Successive substitutions in an antibody Fv against a nucleotidyltransferase domain protein

The target was the polymerase beta nucleotidyltransferase domain-containing protein from unclassified Spirochaetota, possibly one domain of it: MLNYSIDFDYEKKYLEILKNIILFKCKDTNCKIFLFGSRARQKYRRDSDYDIGFENIDKKTFLKLKWDIEIEIEESIVPHSIDLINFDEADNNFKKYALKDIIVWKN
The starting antibody Fv, heavy chain (H:) and light chain (L:), each numbered sequentially, was: VH: EVQLVQSGAEVKKPGASVKVSCKASGFPFLYHLMHWVRQRPGQGLEWIGWIIAYFSQTMFDPKFQGKARITVDASISTAYLELSRLRSDDTAVYYCSRLMLAYWGQGTLVTVSS VL: AVVMTQTPLSLPVTLGQPASISCKSSQSLLNSNGYTFLNWFQQRPGQSPKRLIYLASNRDSGVPDRFSGSGSGTDFTLKISRVEAEDLGVYYCWQNLNKQYTFGQGTKLEIK
Structures and outcomes alike were computed, not measured, and whether any of these designs really binds is unknown.

The first mutant carried H:Gly26Tyr and H:Pro28Ser, both in CDR-H1. Together they were computed to be unfavorable, and the template was kept. H:Pro28 had packed against target Phe24, with H:Gly26 just within reach of the same residue. The mutant gave no trustworthy pose, so its new contacts are unknown. Small, polar serine probably offered Phe24 less greasy surface than proline.

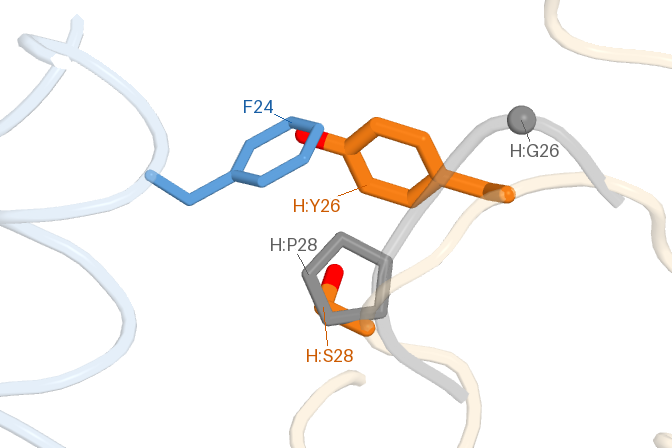
H:Gly26Tyr and H:Pro28Ser, laid onto the earlier design's pose, beside target Phe24 (old side chains gray, new ones orange, target blue). Here and below, any dashes link polar atoms that lie close in one sampled model; only those that persist from model to model count as bonds in the text.

The next mutant combined H:Tyr31Met in CDR-H1 with H:Trp50Arg and H:Ile52Leu in CDR-H2. It was less likely to bind, by the model, and was dropped. In the template, H:Tyr31 hydrogen-bonded to target Glu16 and packed on Glu16, Ile17 and Asn20, while H:Trp50 and H:Ile52 both packed on target Ile77. The mutant's own contacts could not be modelled reliably. Exchanging a broad aromatic ring for charged arginine beside Ile77 may have contributed, but the three changes cannot be separated.

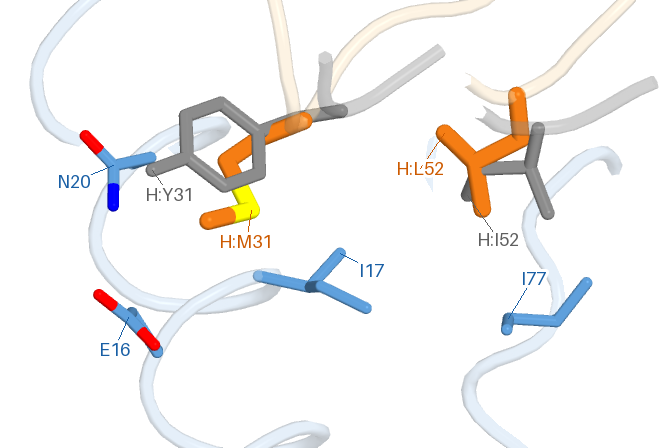
H:Tyr31Met and H:Ile52Leu with target Glu16, Ile17, Asn20 and Ile77.

Another mutant carried H:Tyr31Arg, H:Met100Leu in CDR-H3 and L:Phe37Glu in CDR-L1. A large predicted loss followed, and the template stood. H:Met100 had packed on target Ile71 and Glu75 and hydrogen-bonded to Glu75 through its own backbone; L:Phe37 had packed on target Glu74. No dependable pose showed what replaced these contacts. One plausible cause is repulsion between the new glutamate at L:37 and Glu74.

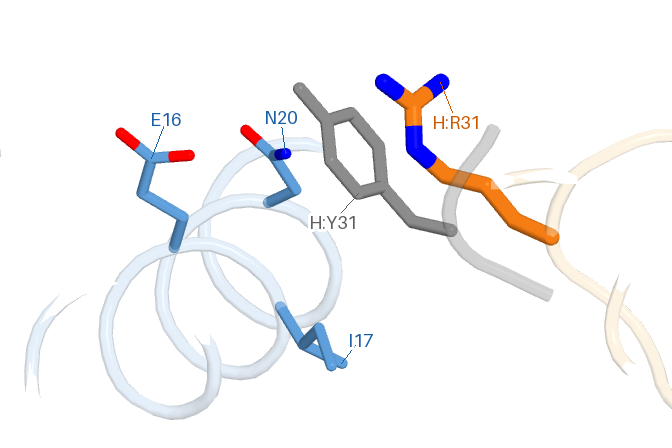
H:Tyr31Arg with target Glu16, Ile17 and Asn20.

H:Tyr54Phe in CDR-H2 was then joined by L:Asn58Lys in CDR-L2 and L:Lys99Glu in CDR-L3. The predicted effect was strongly negative, and none was carried forward. H:Tyr54 had packed on target Lys13, Glu16 and Ile17 and hydrogen-bonded to Glu16; L:Asn58 had packed on target Trp67, and L:Lys99 lay at the edge of Ile77. The new pose was too uncertain to read. Phenylalanine lacks the hydroxyl needed for a side-chain hydrogen bond to Glu16, which may be part of the loss.

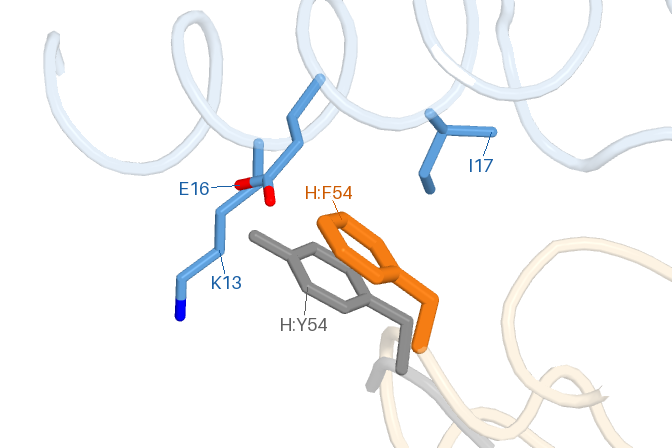
H:Tyr54Phe, laid onto the earlier design's pose, with target Lys13, Glu16 and Ile17.

The following mutant held H:Gly26Met, H:Tyr31Val and, in CDR-H3, H:Leu99Ile. It was computed to be unfavorable, so the template remained unchanged. H:Gly26 and H:Leu99 had made only marginal contact, with target Phe24 and Glu75 respectively, whereas H:Tyr31 was well engaged with Glu16, Ile17 and Asn20. The replacement contacts remained unresolved. Valine is smaller than tyrosine and cannot hydrogen-bond through its side chain, a likely handicap at H:31.

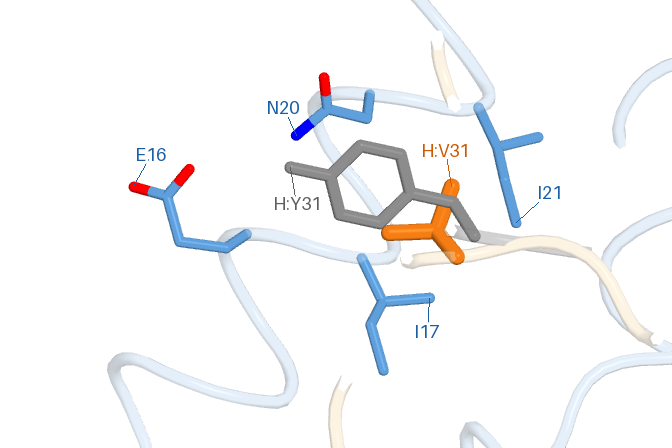
H:Tyr31Val with target Glu16, Ile17, Asn20 and Ile21.

Next came H:His32Leu in CDR-H1 with L:Phe37Gln. The model saw practically no change, and the template was retained. At H:32, a hydrogen bond to target Glu72 gave way to packing on Ile21 and Glu72. At L:37, packing on target Glu74 became a hydrogen bond to it. L:Tyr35 and L:Leu55 lost their packing on target Trp67. The new contacts and the lost ones may have offset each other.

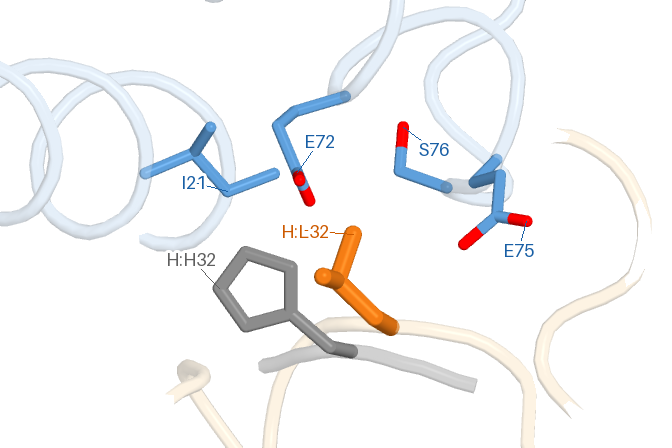
H:His32Leu with target Ile21, Glu72, Glu75 and Ser76.

H:Tyr31Leu, H:Tyr54Gln and H:Gln57Lys, the last also in CDR-H2, were introduced together. This mutant was far less likely to bind, by the model, and was discarded. The two tyrosines had shared target Glu16 and Ile17, while H:Gln57 sat at the fringe of Ile77. No firm pose was available for the replacements. Losing two aromatic rings from one patch probably cost packing surface, though H:Gln57Lys cannot be excluded as a cause.

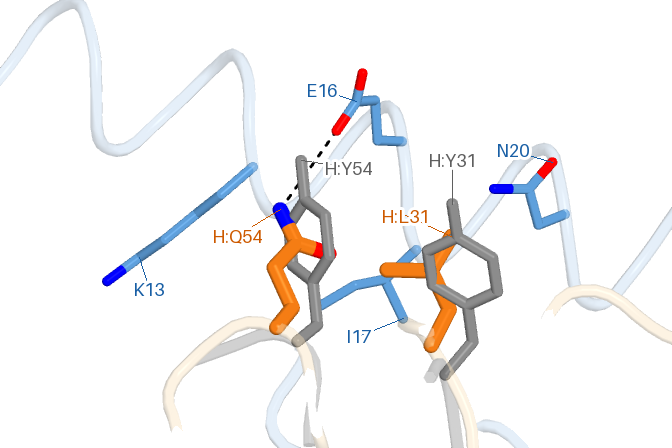
H:Tyr31Leu and H:Tyr54Gln with target Lys13, Glu16, Ile17 and Asn20.

The mutant after that combined H:Phe27Asp and H:Tyr31Phe in CDR-H1 with L:Phe37Asn. It gave a predicted gain, and all three substitutions entered the template. H:Phe31 kept the packing on target Glu16, Ile17 and Asn20 but gave up the hydrogen bond to Glu16. H:Asp27 nearly lost touch with target Phe24, and L:Asn37 with Glu74. Several neighboring contacts also disappeared, so the listed contacts do not explain the gain, nor which substitution produced it.

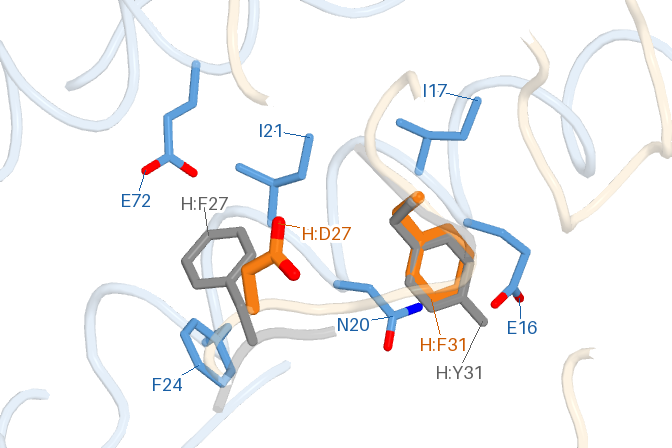
H:Tyr31Phe and H:Phe27Asp with target Glu16, Ile17, Asn20, Ile21, Phe24 and Glu72.

On this new template, H:Phe31Asn was paired with H:Phe55Glu in CDR-H2. The result was a large predicted loss, and both were rejected. H:Phe31 had packed on target Glu16, Ile17 and Asn20, and H:Phe55 on Lys13, Ile17 and Ile77. The mutant's pose was not reliable. Both changes put a polar side chain where an aromatic ring had covered the target, which probably reduced packing.

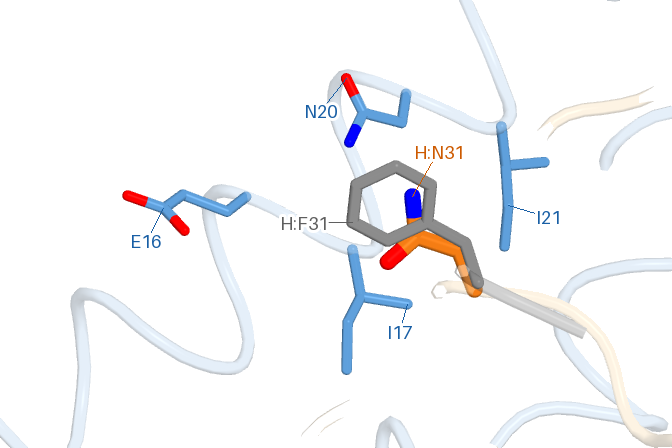
H:Phe31Asn with target Glu16, Ile17, Asn20 and Ile21.

H:His32Arg was next combined with H:Ile52Phe and H:Tyr54Arg. The predicted effect was positive, and the three became part of the template. H:Arg32 formed a salt bridge with target Glu72, and H:Arg54 another with Glu16, where tyrosine had only packed. H:Phe52 kept its hold on target Ile17 and Ile77 and added Ser76. Opposite charges meeting at two points offer a reasonable explanation, although the substitutions were not separated.

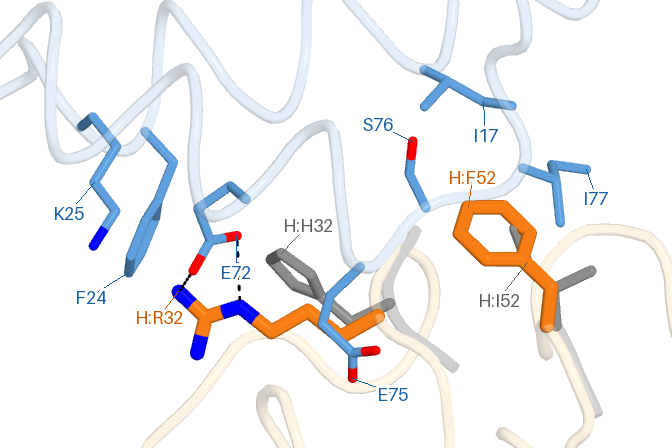
H:His32Arg and H:Ile52Phe with target Ile17, Phe24, Lys25, Glu72, Glu75, Ser76 and Ile77.

The next mutant carried H:Arg54Leu and, in CDR-L1, L:Asn31His. It was computed to be highly unfavorable, and the template stayed. H:Leu54 lost the salt bridge to target Glu16 and merely grazed Ile17. L:His31 lost the hydrogen bond that asparagine had made to target Glu74. Uncharged leucine cannot replace arginine's attraction to Glu16, a probable part of the loss.

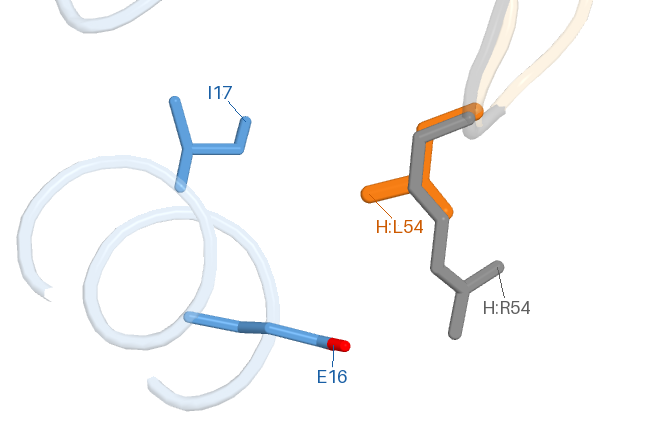
H:Arg54Leu with target Glu16 and Ile17.

H:Phe52Tyr and H:Leu99Ile were then made together. Predicted binding was about level with the template, which was kept. H:Tyr52 packed on the same target residues as phenylalanine, Ile17, Ser76 and Ile77, and H:Ile99 preserved the backbone hydrogen bond to Glu75. Packing by H:Pro28 on Phe24 and by H:Arg32 on Glu72 was lost. The added hydroxyl at H:52 apparently brought no new contact.

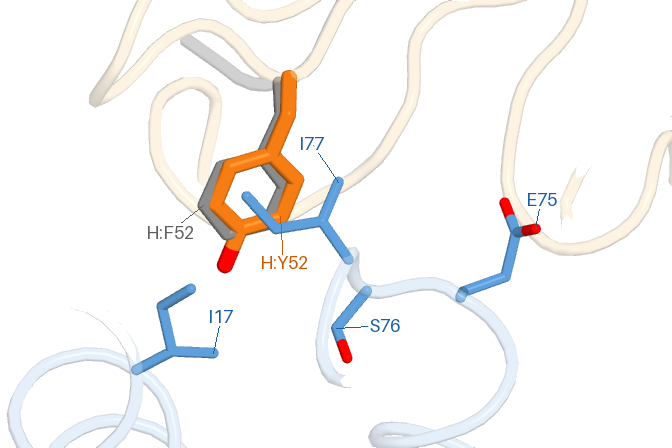
H:Phe52Tyr with target Ile17, Glu75, Ser76 and Ile77.

Another mutant brought together H:Phe31Tyr, H:Arg54Leu and H:Gln57Glu. The model predicted a large loss, and the template was unchanged. H:Tyr31 now packed only on target Asn20, and H:Leu54 again lost the salt bridge to Glu16. H:Glu57 did gain a salt bridge with target Lys13, in place of a hydrogen bond, but lost its packing on Ile77. The missing arginine charge is again a plausible contributor, not a proven one.

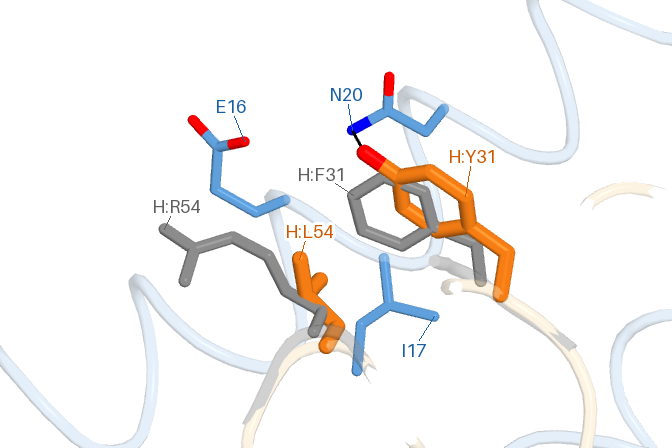
H:Phe31Tyr and H:Arg54Leu with target Glu16, Ile17 and Asn20.

H:Pro28Leu was paired with H:Phe31Tyr, this time with H:Arg54 in place. The mutant was more likely to bind, by the model, and became the template. H:Leu28 packed on target Ile21 as well as Phe24. H:Tyr31 kept phenylalanine's packing on Glu16, Ile17 and Asn20 and added hydrogen bonds to Glu16 and Asn20. The tyrosine hydroxyl, which phenylalanine lacks, probably helped, but H:Pro28Leu may share the gain.

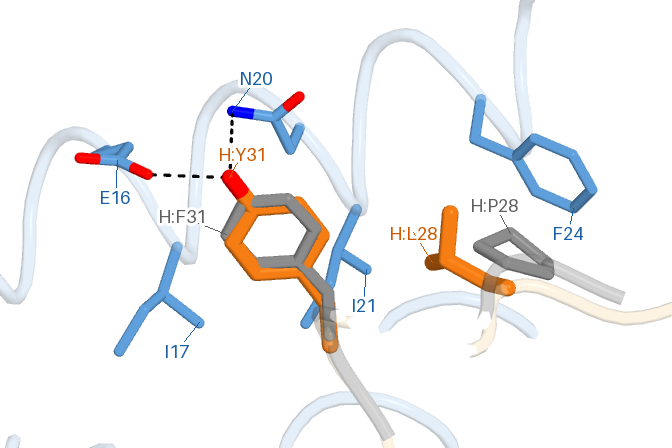
H:Phe31Tyr and H:Pro28Leu with target Glu16, Ile17, Asn20, Ile21 and Phe24.

H:Arg32Gln, H:Gln57Glu and H:Leu99Val followed as a set. No real change was predicted, and the template was retained. H:Gln32 exchanged the salt bridge with target Glu72 for a hydrogen bond, while H:Glu57 gained a salt bridge with Lys13 and kept its packing on Ile77. H:Val99 lost the backbone hydrogen bond to target Glu75. Charge gained at H:57 may have balanced charge lost at H:32.

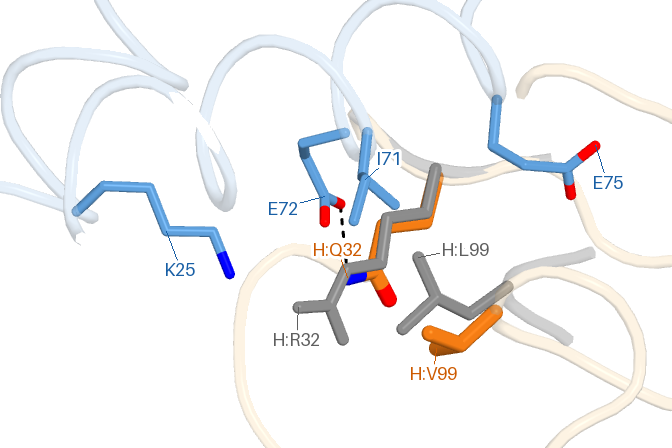
H:Arg32Gln and H:Leu99Val with target Lys25, Ile71, Glu72 and Glu75.

The next mutant contained H:Asp27Phe and, in CDR-H3, H:Arg98Asn. It was a predicted gain, and both substitutions were adopted. H:27 had no steady target contact before or after, and H:98 stayed at the margin of target Glu75. Elsewhere, H:Leu99 gained packing on Ile71 while H:Leu28 lost its packing on Ile21. These contacts do not clearly account for the improvement.

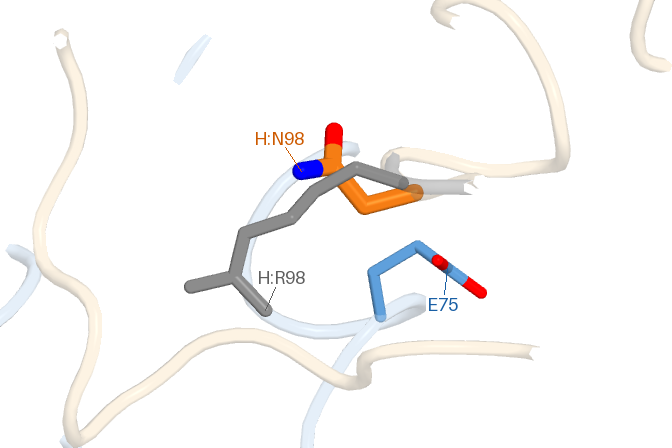
H:Arg98Asn with target Glu75.

No further mutant was made, and this template was the overall best, far more likely to bind than the starting design, by the model: VH: EVQLVQSGAEVKKPGASVKVSCKASGFLFLYRLMHWVRQRPGQGLEWIGWIFARFSQTMFDPKFQGKARITVDASISTAYLELSRLRSDDTAVYYCSNLMLAYWGQGTLVTVSS VL: AVVMTQTPLSLPVTLGQPASISCKSSQSLLNSNGYTNLNWFQQRPGQSPKRLIYLASNRDSGVPDRFSGSGSGTDFTLKISRVEAEDLGVYYCWQNLNKQYTFGQGTKLEIK

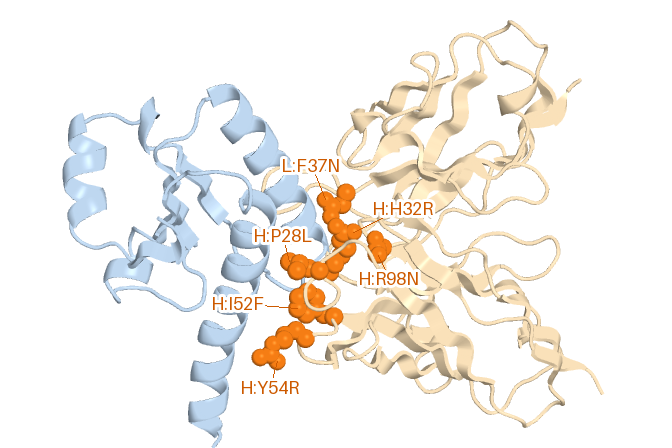
The whole final complex, target pale blue and binder pale orange, with side chains that differ from the start as orange spheres.

Taken together, the predictions favored a binder that combines aromatic packing with positive charge on this acidic, partly greasy surface. H:31 called for an aromatic ring: tyrosine and phenylalanine both appeared in improved mutants, whereas methionine, arginine, valine, leucine and asparagine appeared only in losing ones. At H:54, arginine facing target Glu16 was favored; phenylalanine, glutamine and leucine all accompanied large losses, though never alone. At H:52, phenylalanine came with a gain and tyrosine was tolerated. H:32 was more forgiving: arginine, facing Glu72, came with a gain, but leucine and glutamine appeared in neutral mutants.

At H:28, leucine against target Phe24 looked better than serine. At L:37, asparagine came with a gain and glutamine was neutral, while glutamate, facing Glu74, is best avoided. The original H:Trp50, H:Phe55, H:Met100, L:Asn31, L:Asn58 and L:Lys99 are prudent to keep, since their only replacements fell in losing mutants, though none was tested singly. H:27 remains unsettled, because aspartate and phenylalanine each arrived with a gain. In short, the predictions favored keeping the aromatic rings near Ile17 and Ile77, placing arginine opposite Glu16 and Glu72, and adding no negative charge beside Glu74.